# Tuning a nanobody against a bacterial ABM domain protein

The starting design was a nanobody set against a largely helical face of a bacterial ABM domain-containing protein. Every structure and outcome here was computed, and none has been confirmed by experiment.

Target sequence: MLVVNRFRVPLEEGETFRAELETAHVALAACVGYVDGEIGRNVDEPGLWVLTTRWENVGSYRRALSSYDVKLRAVMVLSRAIEEPSAYEPAGPGTTLNIESTRSLG

Starting nanobody: QLQLVESGGGLVQAGGSLRLSCTASGSPFAMGWFRQGPGKEREFVAYINLLDGSTYYADSVKGRFTISRDNAKNTLYLQMNSLKSEDTAVYYCAAYDDDIPWKEVWGKGTRVTVSS

Residues are numbered sequentially along each chain, without an antibody numbering scheme.

At the center, the nanobody's Phe29, Tyr47, Asn49, Leu51 and Tyr96 lay along the target's helical stretch from Tyr68 to Ser79. Its long third binding loop paired Asp98 with target Lys71 and rested Pro101 and Trp102 around target Leu65. Its framework residues Glu41 and Arg42 formed salt bridges with target Arg8 and Glu83, respectively.

Each mutant was built on the best nanobody so far, the working design, and compared with it.

## Serine in place of Asp98

With serine in place of Asp98, predicted binding was far weaker, and the mutation was dropped. Aspartate had formed a salt bridge with target Lys71, which neutral serine cannot do. That loss may have mattered in the starting interface, but the mutant could not be placed reliably on the target, leaving the cause uncertain.

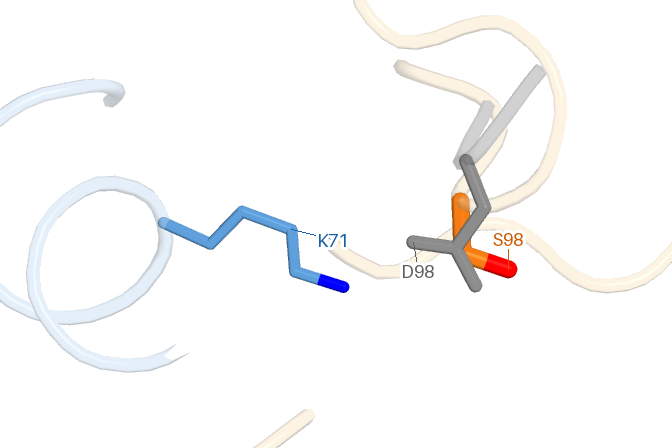
Serine (orange) in place of Asp98 (gray), overlaid on the earlier design's pose, with target Lys71 in blue. These views use one predicted model apiece and draw its polar contacts as dashes; the description keeps to bonds found in a majority of the models.

## Histidine in place of Ile48, arginine in place of Glu104

This pair was predicted to bind better and became the working design. Position 48 made no consistent contact before or after. Glu104 had only grazed target Ser79, whereas arginine hydrogen-bonded to the target backbone at Ser79 and Ala81 and formed a salt bridge with target Glu83. The nanobody's Trp106 also engaged that glutamate. A positive charge beside an acid plausibly explains the gain, though the two mutations were not separated.

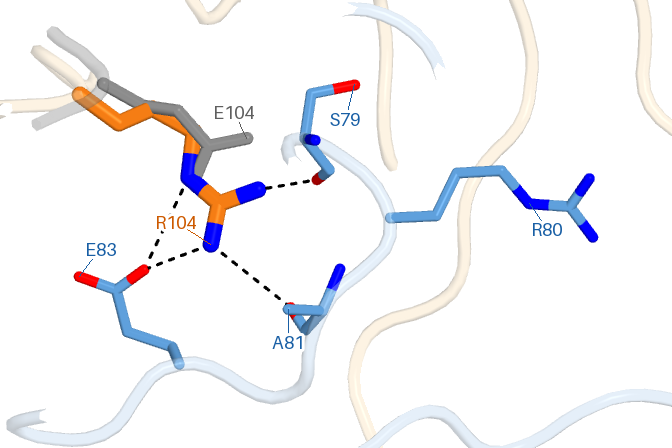
Arginine in place of Glu104, with target Ser79, Arg80, Ala81 and Glu83.

## Alanine in place of Pro101

Alanine at position 101 left predicted affinity about the same, so proline stayed. Its ring had rested against target Leu65, Ser66 and Lys71, while alanine only brushed Leu65. The nanobody's Trp102 traded target Arg62 for Leu78, and its Arg104 lost the salt bridge, suggesting some latitude in this loop's contacts.

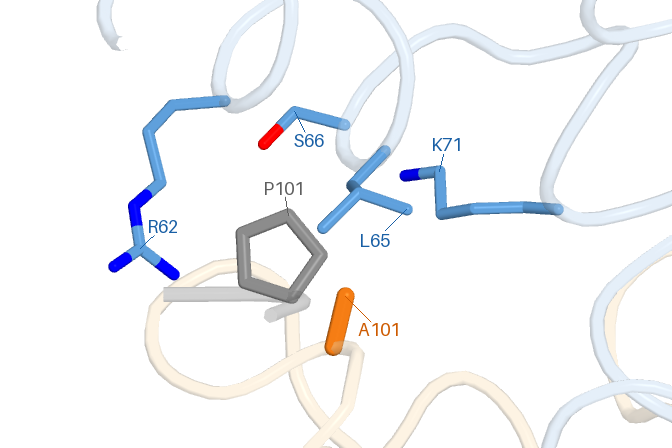
Alanine in place of Pro101, with target Arg62, Leu65, Ser66 and Lys71.

## Asparagine in place of Tyr47, glutamate in place of Ile100

Together these mutations were predicted to stabilize the complex, and both were carried forward. Like tyrosine, Asn47 lay against target Met76 and hydrogen-bonded to its backbone, but it added a hydrogen bond to target Ser79. The nanobody's Asn49 also settled against Met76. Neither residue at position 100 held a lasting contact, so the compact amide is the likelier contributor, although it was not tested alone.

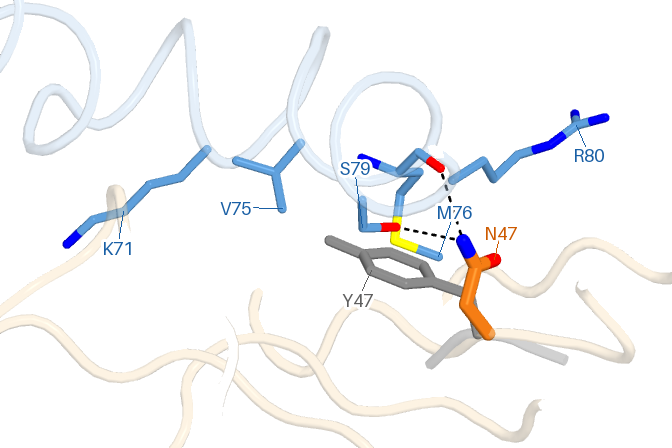
Asparagine in place of Tyr47, with target Val75, Met76, Ser79 and Arg80.

## Phenylalanine in place of Asn49, tyrosine in place of Arg104

Predicted affinity was far lower with these two aromatics, and neither was kept. Asn49 had hydrogen-bonded to the backbone of target Lys71, while Arg104 had held target Ser79, Ala81 and Glu83. The mutant had no dependable modelled position. Disturbing two polar anchors could explain that, but their shares could not be told apart.

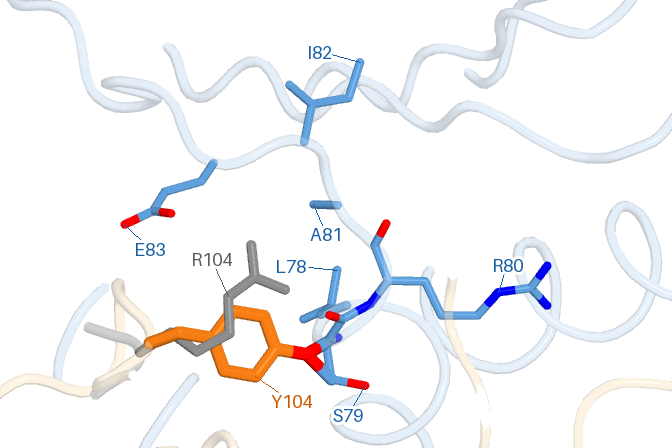
Tyrosine in place of Arg104, with target residues Leu78 through Glu83.

## Isoleucine in place of Leu51

Isoleucine here made little difference to predicted binding, and leucine remained. Both side chains nestled against target Tyr68 and Lys71. An aromatic ring and the carbon stem of a lysine offer a greasy surface, which apparently accepted either branching pattern.

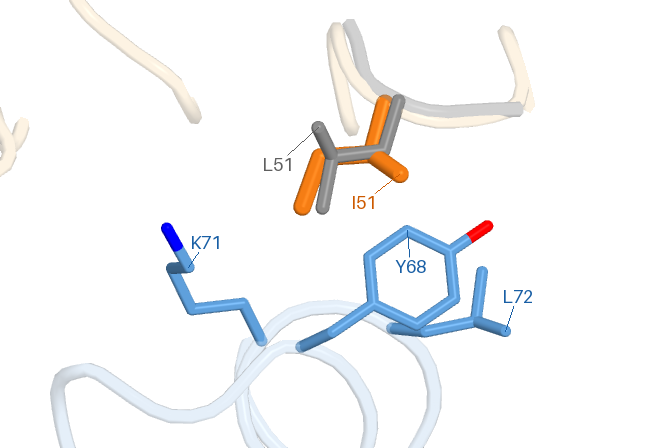
Isoleucine in place of Leu51, with target Tyr68, Lys71 and Leu72.

## Threonine in place of Tyr56, alanine in place of Asp98

This double mutant was predicted to bind about as well as the working design and was not adopted. Position 56 skimmed target Glu20 either way. Ala98 gave up the salt bridge to target Lys71 but reached that residue through a backbone hydrogen bond, and the nanobody's Pro101 gained contact with it too. The charge pair thus seemed dispensable in this setting, perhaps because other contacts compensated.

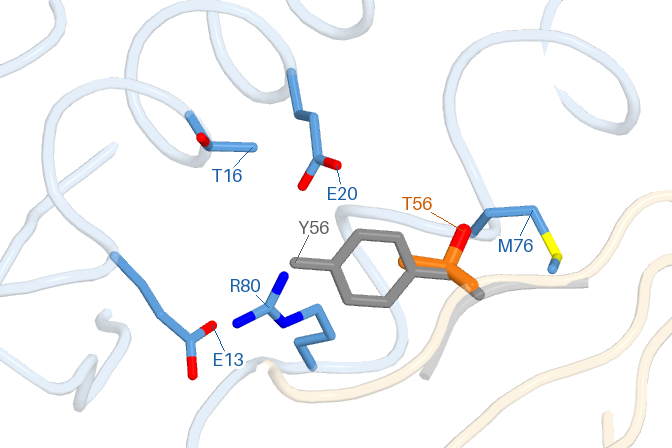
Threonine in place of Tyr56, with target Glu13, Thr16, Glu20, Met76 and Arg80.

## Isoleucine in place of Ser54

Predicted affinity held steady with isoleucine at position 54, so serine was retained. Serine had lightly touched target Met76, and isoleucine found no regular partner. The nanobody's Asp98 and Pro101 added contacts with target Lys71, without evident benefit.

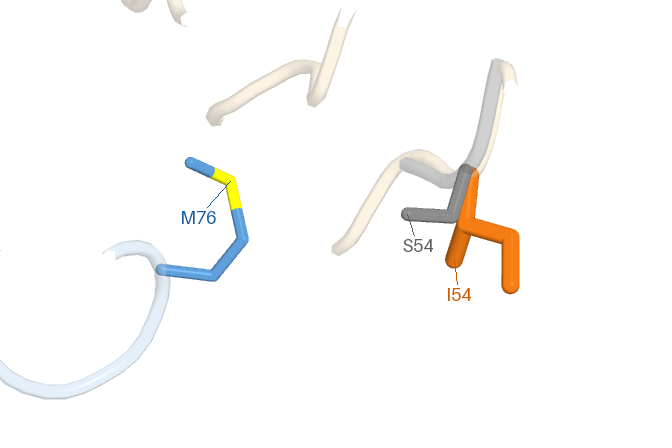
Isoleucine in place of Ser54, with target Met76.

## Glutamine in place of Tyr96

Glutamine at position 96 was expected to help, and it joined the working design. Tyrosine had pressed against target Ser79, whereas glutamine only skirted target Val75 and Ser79. Meanwhile, the nanobody's Arg104 gained close packing against that serine. Removing the bulky ring may have let the arginine settle in, an example of how a residue can contribute by making room.

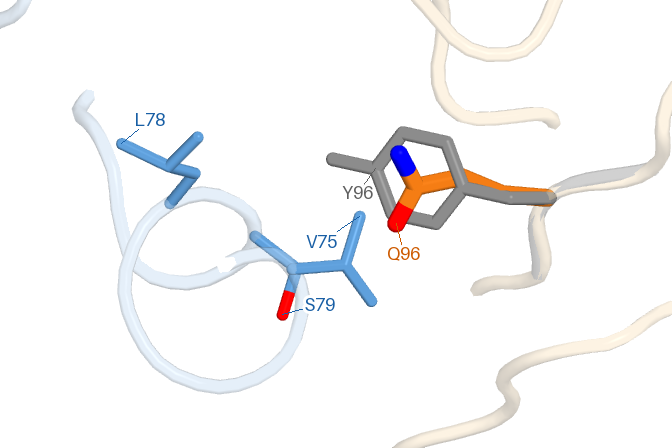
Glutamine in place of Tyr96, with target Val75, Leu78 and Ser79.

## Threonine in place of Ser54

The threonine mutant showed no real change in predicted binding and was set aside. Neither serine nor threonine made sustained contact with the target, so the extra methyl group probably had nothing to act on.

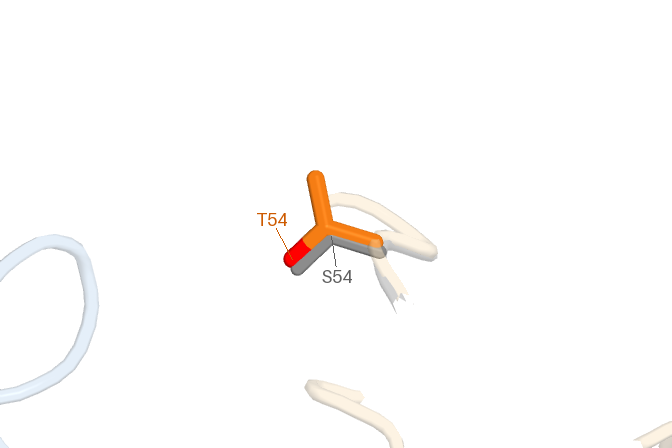
Threonine in place of Ser54, with no target residue near enough to be drawn.

## Leucine in place of Arg104

Leucine at position 104 was predicted to destabilize the complex severely, and arginine stayed. Leucine still leaned on target Ser79, but the hydrogen bonds to the target backbone and the salt bridge to target Glu83 disappeared. New contacts from the nanobody's Asp99 and Trp102 did not make up the difference. Because this mutation came alone, it pointed to the value of arginine's charged, hydrogen-donating tip.

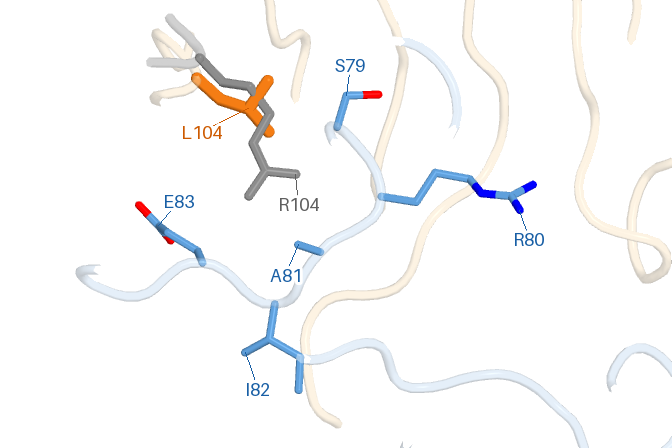
Leucine in place of Arg104, with target residues Ser79 through Glu83.

## Glutamate in place of Phe29, methionine in place of Asn49

This mutant was predicted to bind far worse and was discarded. Glu29 gained a salt bridge to target Lys71 but lost phenylalanine's contact with target Val75. Met49 lay against target Val75 and Met76, without asparagine's hydrogen bond to the Lys71 backbone. Either loss could have been responsible, and the new charge pair did not rescue the combination.

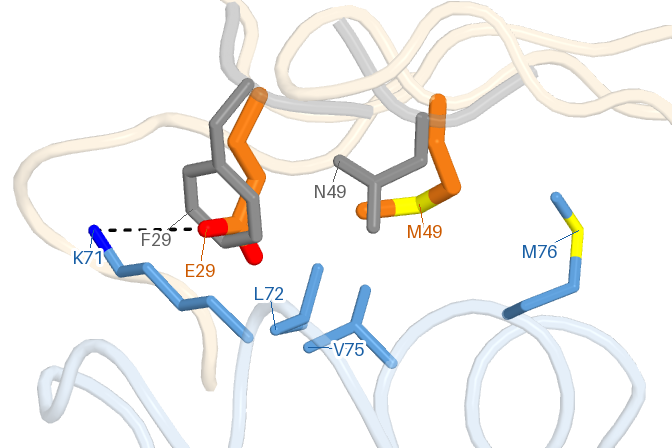
Methionine in place of Asn49 and glutamate in place of Phe29, with target Lys71, Leu72, Val75 and Met76.

## Phenylalanine in place of Asn47, asparagine in place of Pro101

Predicted binding was much weaker for this pair, leaving the working design unchanged. Phe47 covered target Val75, Met76 and Ser79 but could form neither of asparagine's hydrogen bonds. Asn101 lost proline's contacts with target Leu65 and Ser66. Since alanine had been tolerated at 101, suspicion fell more on position 47, though asparagine could have disturbed the loop in its own way.

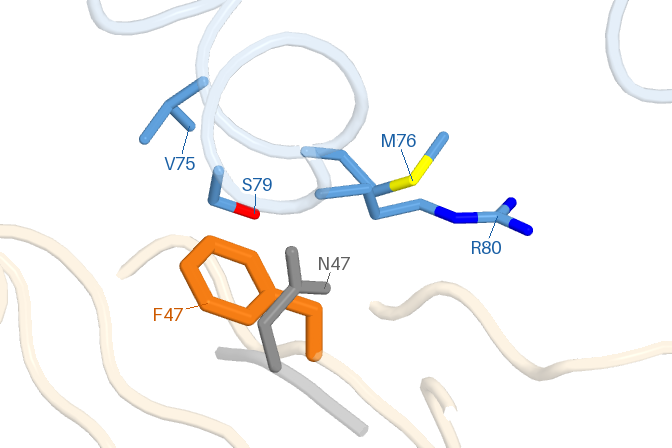
Phenylalanine in place of Asn47, with target Val75, Met76, Ser79 and Arg80.

## Phenylalanine in place of Asn49

On its own, phenylalanine at position 49 was expected to hurt badly, so asparagine was kept. The ring preserved contact with target Met76 but lost the hydrogen bond to the backbone of target Lys71. As with methionine, a larger hydrophobic side chain seemed a poor substitute for a small, well-placed amide.

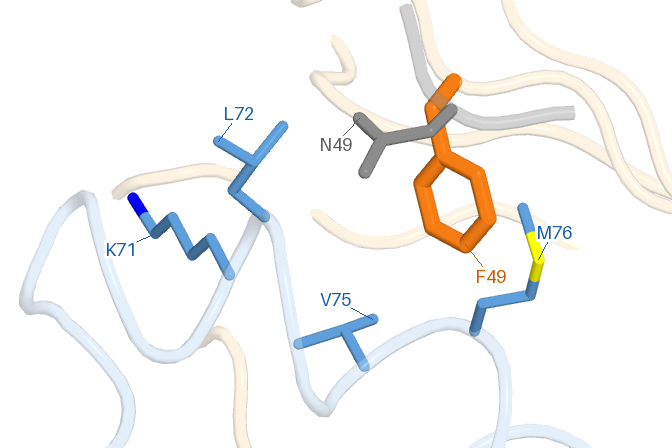
Phenylalanine in place of Asn49, with target Lys71, Leu72, Val75 and Met76.

## Asparagine in place of Leu51, aspartate in place of Ser54

These mutations gave much lower predicted affinity and were not kept. Leu51 had spanned target Tyr68, Lys71 and Leu72, of which asparagine retained only Tyr68. Asp54 hardly reached target Met76. Lost hydrophobic packing would fit the earlier tolerance of isoleucine at 51, but a cost from the new charge at 54 could not be excluded.

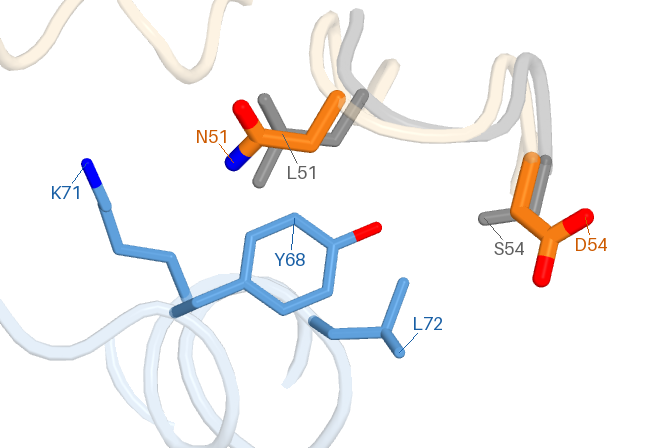
Asparagine in place of Leu51 and aspartate in place of Ser54, with target Tyr68, Lys71 and Leu72.

## Tyrosine in place of Asn47, phenylalanine in place of Gln96

Returning rings to both positions was predicted to destabilize the complex greatly, and the amides stayed. Tyr47 sat against target Val75 and Met76 without asparagine's hydrogen bonds. Phe96 met target Val75 and Ser79 more fully than glutamine had, while the nanobody's Phe34, Glu41 and Asn49 each lost packing. The added bulk may have kept the surrounding surfaces from closing together.

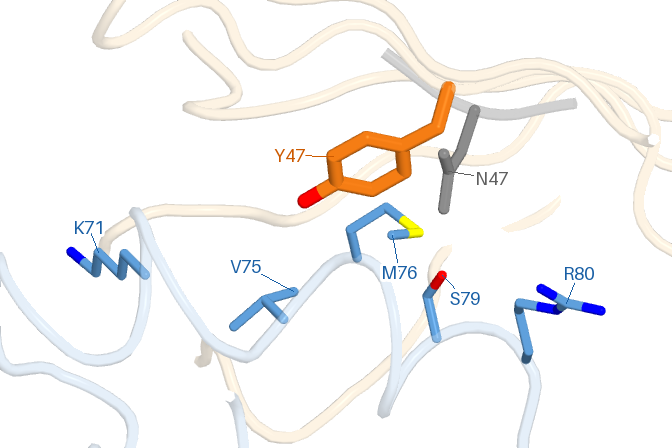
Tyrosine in place of Asn47, with target Lys71, Val75, Met76 and Ser79.

## Serine in place of Asn47, glutamate in place of Asp98

This combination was predicted to bind worse and was dropped. Ser47 scarcely touched target Met76 and lost the hydrogen bonds to it and to target Ser79. Glu98 exchanged the salt bridge with target Lys71 for a backbone hydrogen bond. Serine may have been too short to do asparagine's job, although the glutamate could also have contributed.

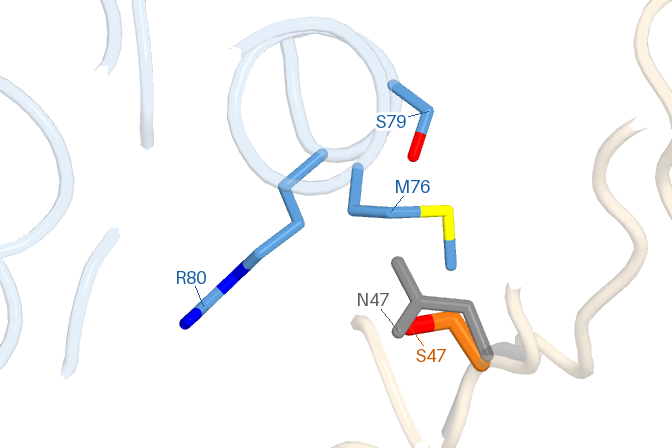
Serine in place of Asn47, with target Met76, Ser79 and Arg80.

## Arginine in place of His48

With arginine at position 48, predicted affinity was essentially unchanged, and histidine remained. Both made only glancing contact with target Met76. The nanobody's Lys103 lost its contact with target Leu105 at no apparent cost.

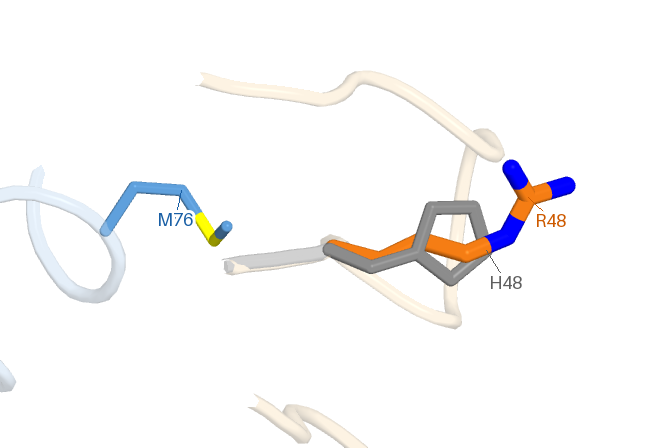
Arginine in place of His48, with target Met76.

## The final design

The best design overall was the one that emerged with glutamine in place of Tyr96. It also carried asparagine in place of Tyr47, histidine in place of Ile48, glutamate in place of Ile100 and arginine in place of Glu104. Its predicted binding was far stronger than that of the starting nanobody, and its interface was modelled with confidence.

Final nanobody: QLQLVESGGGLVQAGGSLRLSCTASGSPFAMGWFRQGPGKEREFVANHNLLDGSTYYADSVKGRFTISRDNAKNTLYLQMNSLKSEDTAVYYCAAQDDDEPWKRVWGKGTRVTVSS

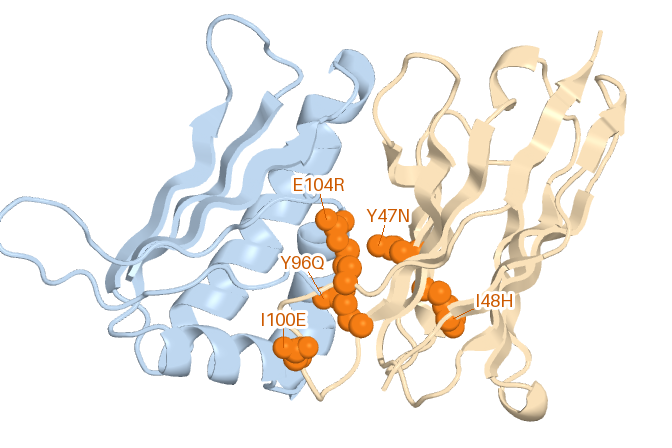
The whole final complex, with the target in pale blue, the nanobody in pale orange and the side chains that differ from the start as orange spheres.

## What this target wants from a binder

The predictions favored side chains that hydrogen-bond to the target's backbone between Lys71 and Ala81. The clearest cases, each backed by a single mutation, were the nanobody's Asn49, at target Lys71, and Arg104, which reached target Ser79 and Ala81 while pairing with Glu83. Asparagine also appeared to suit binder position 47, linking target Met76 and Ser79, though all that evidence came from double mutants.

Around those anchors, the predictions favored glutamine over an aromatic ring at binder position 96 and accepted either leucine or isoleucine at 51. Keeping the nanobody's Phe29 against target Lys71 and Val75 looked prudent. So did keeping Asp98, although its importance seemed to depend on context. Binder positions 48, 54 and 101 tolerated the single mutations tried there.

The main things to avoid, by these predictions, were bulky or hydrophobic replacements at binder positions 47, 49 and 104. Such side chains often still touched the target, but they gave up the hydrogen bonds that appeared to carry this interface.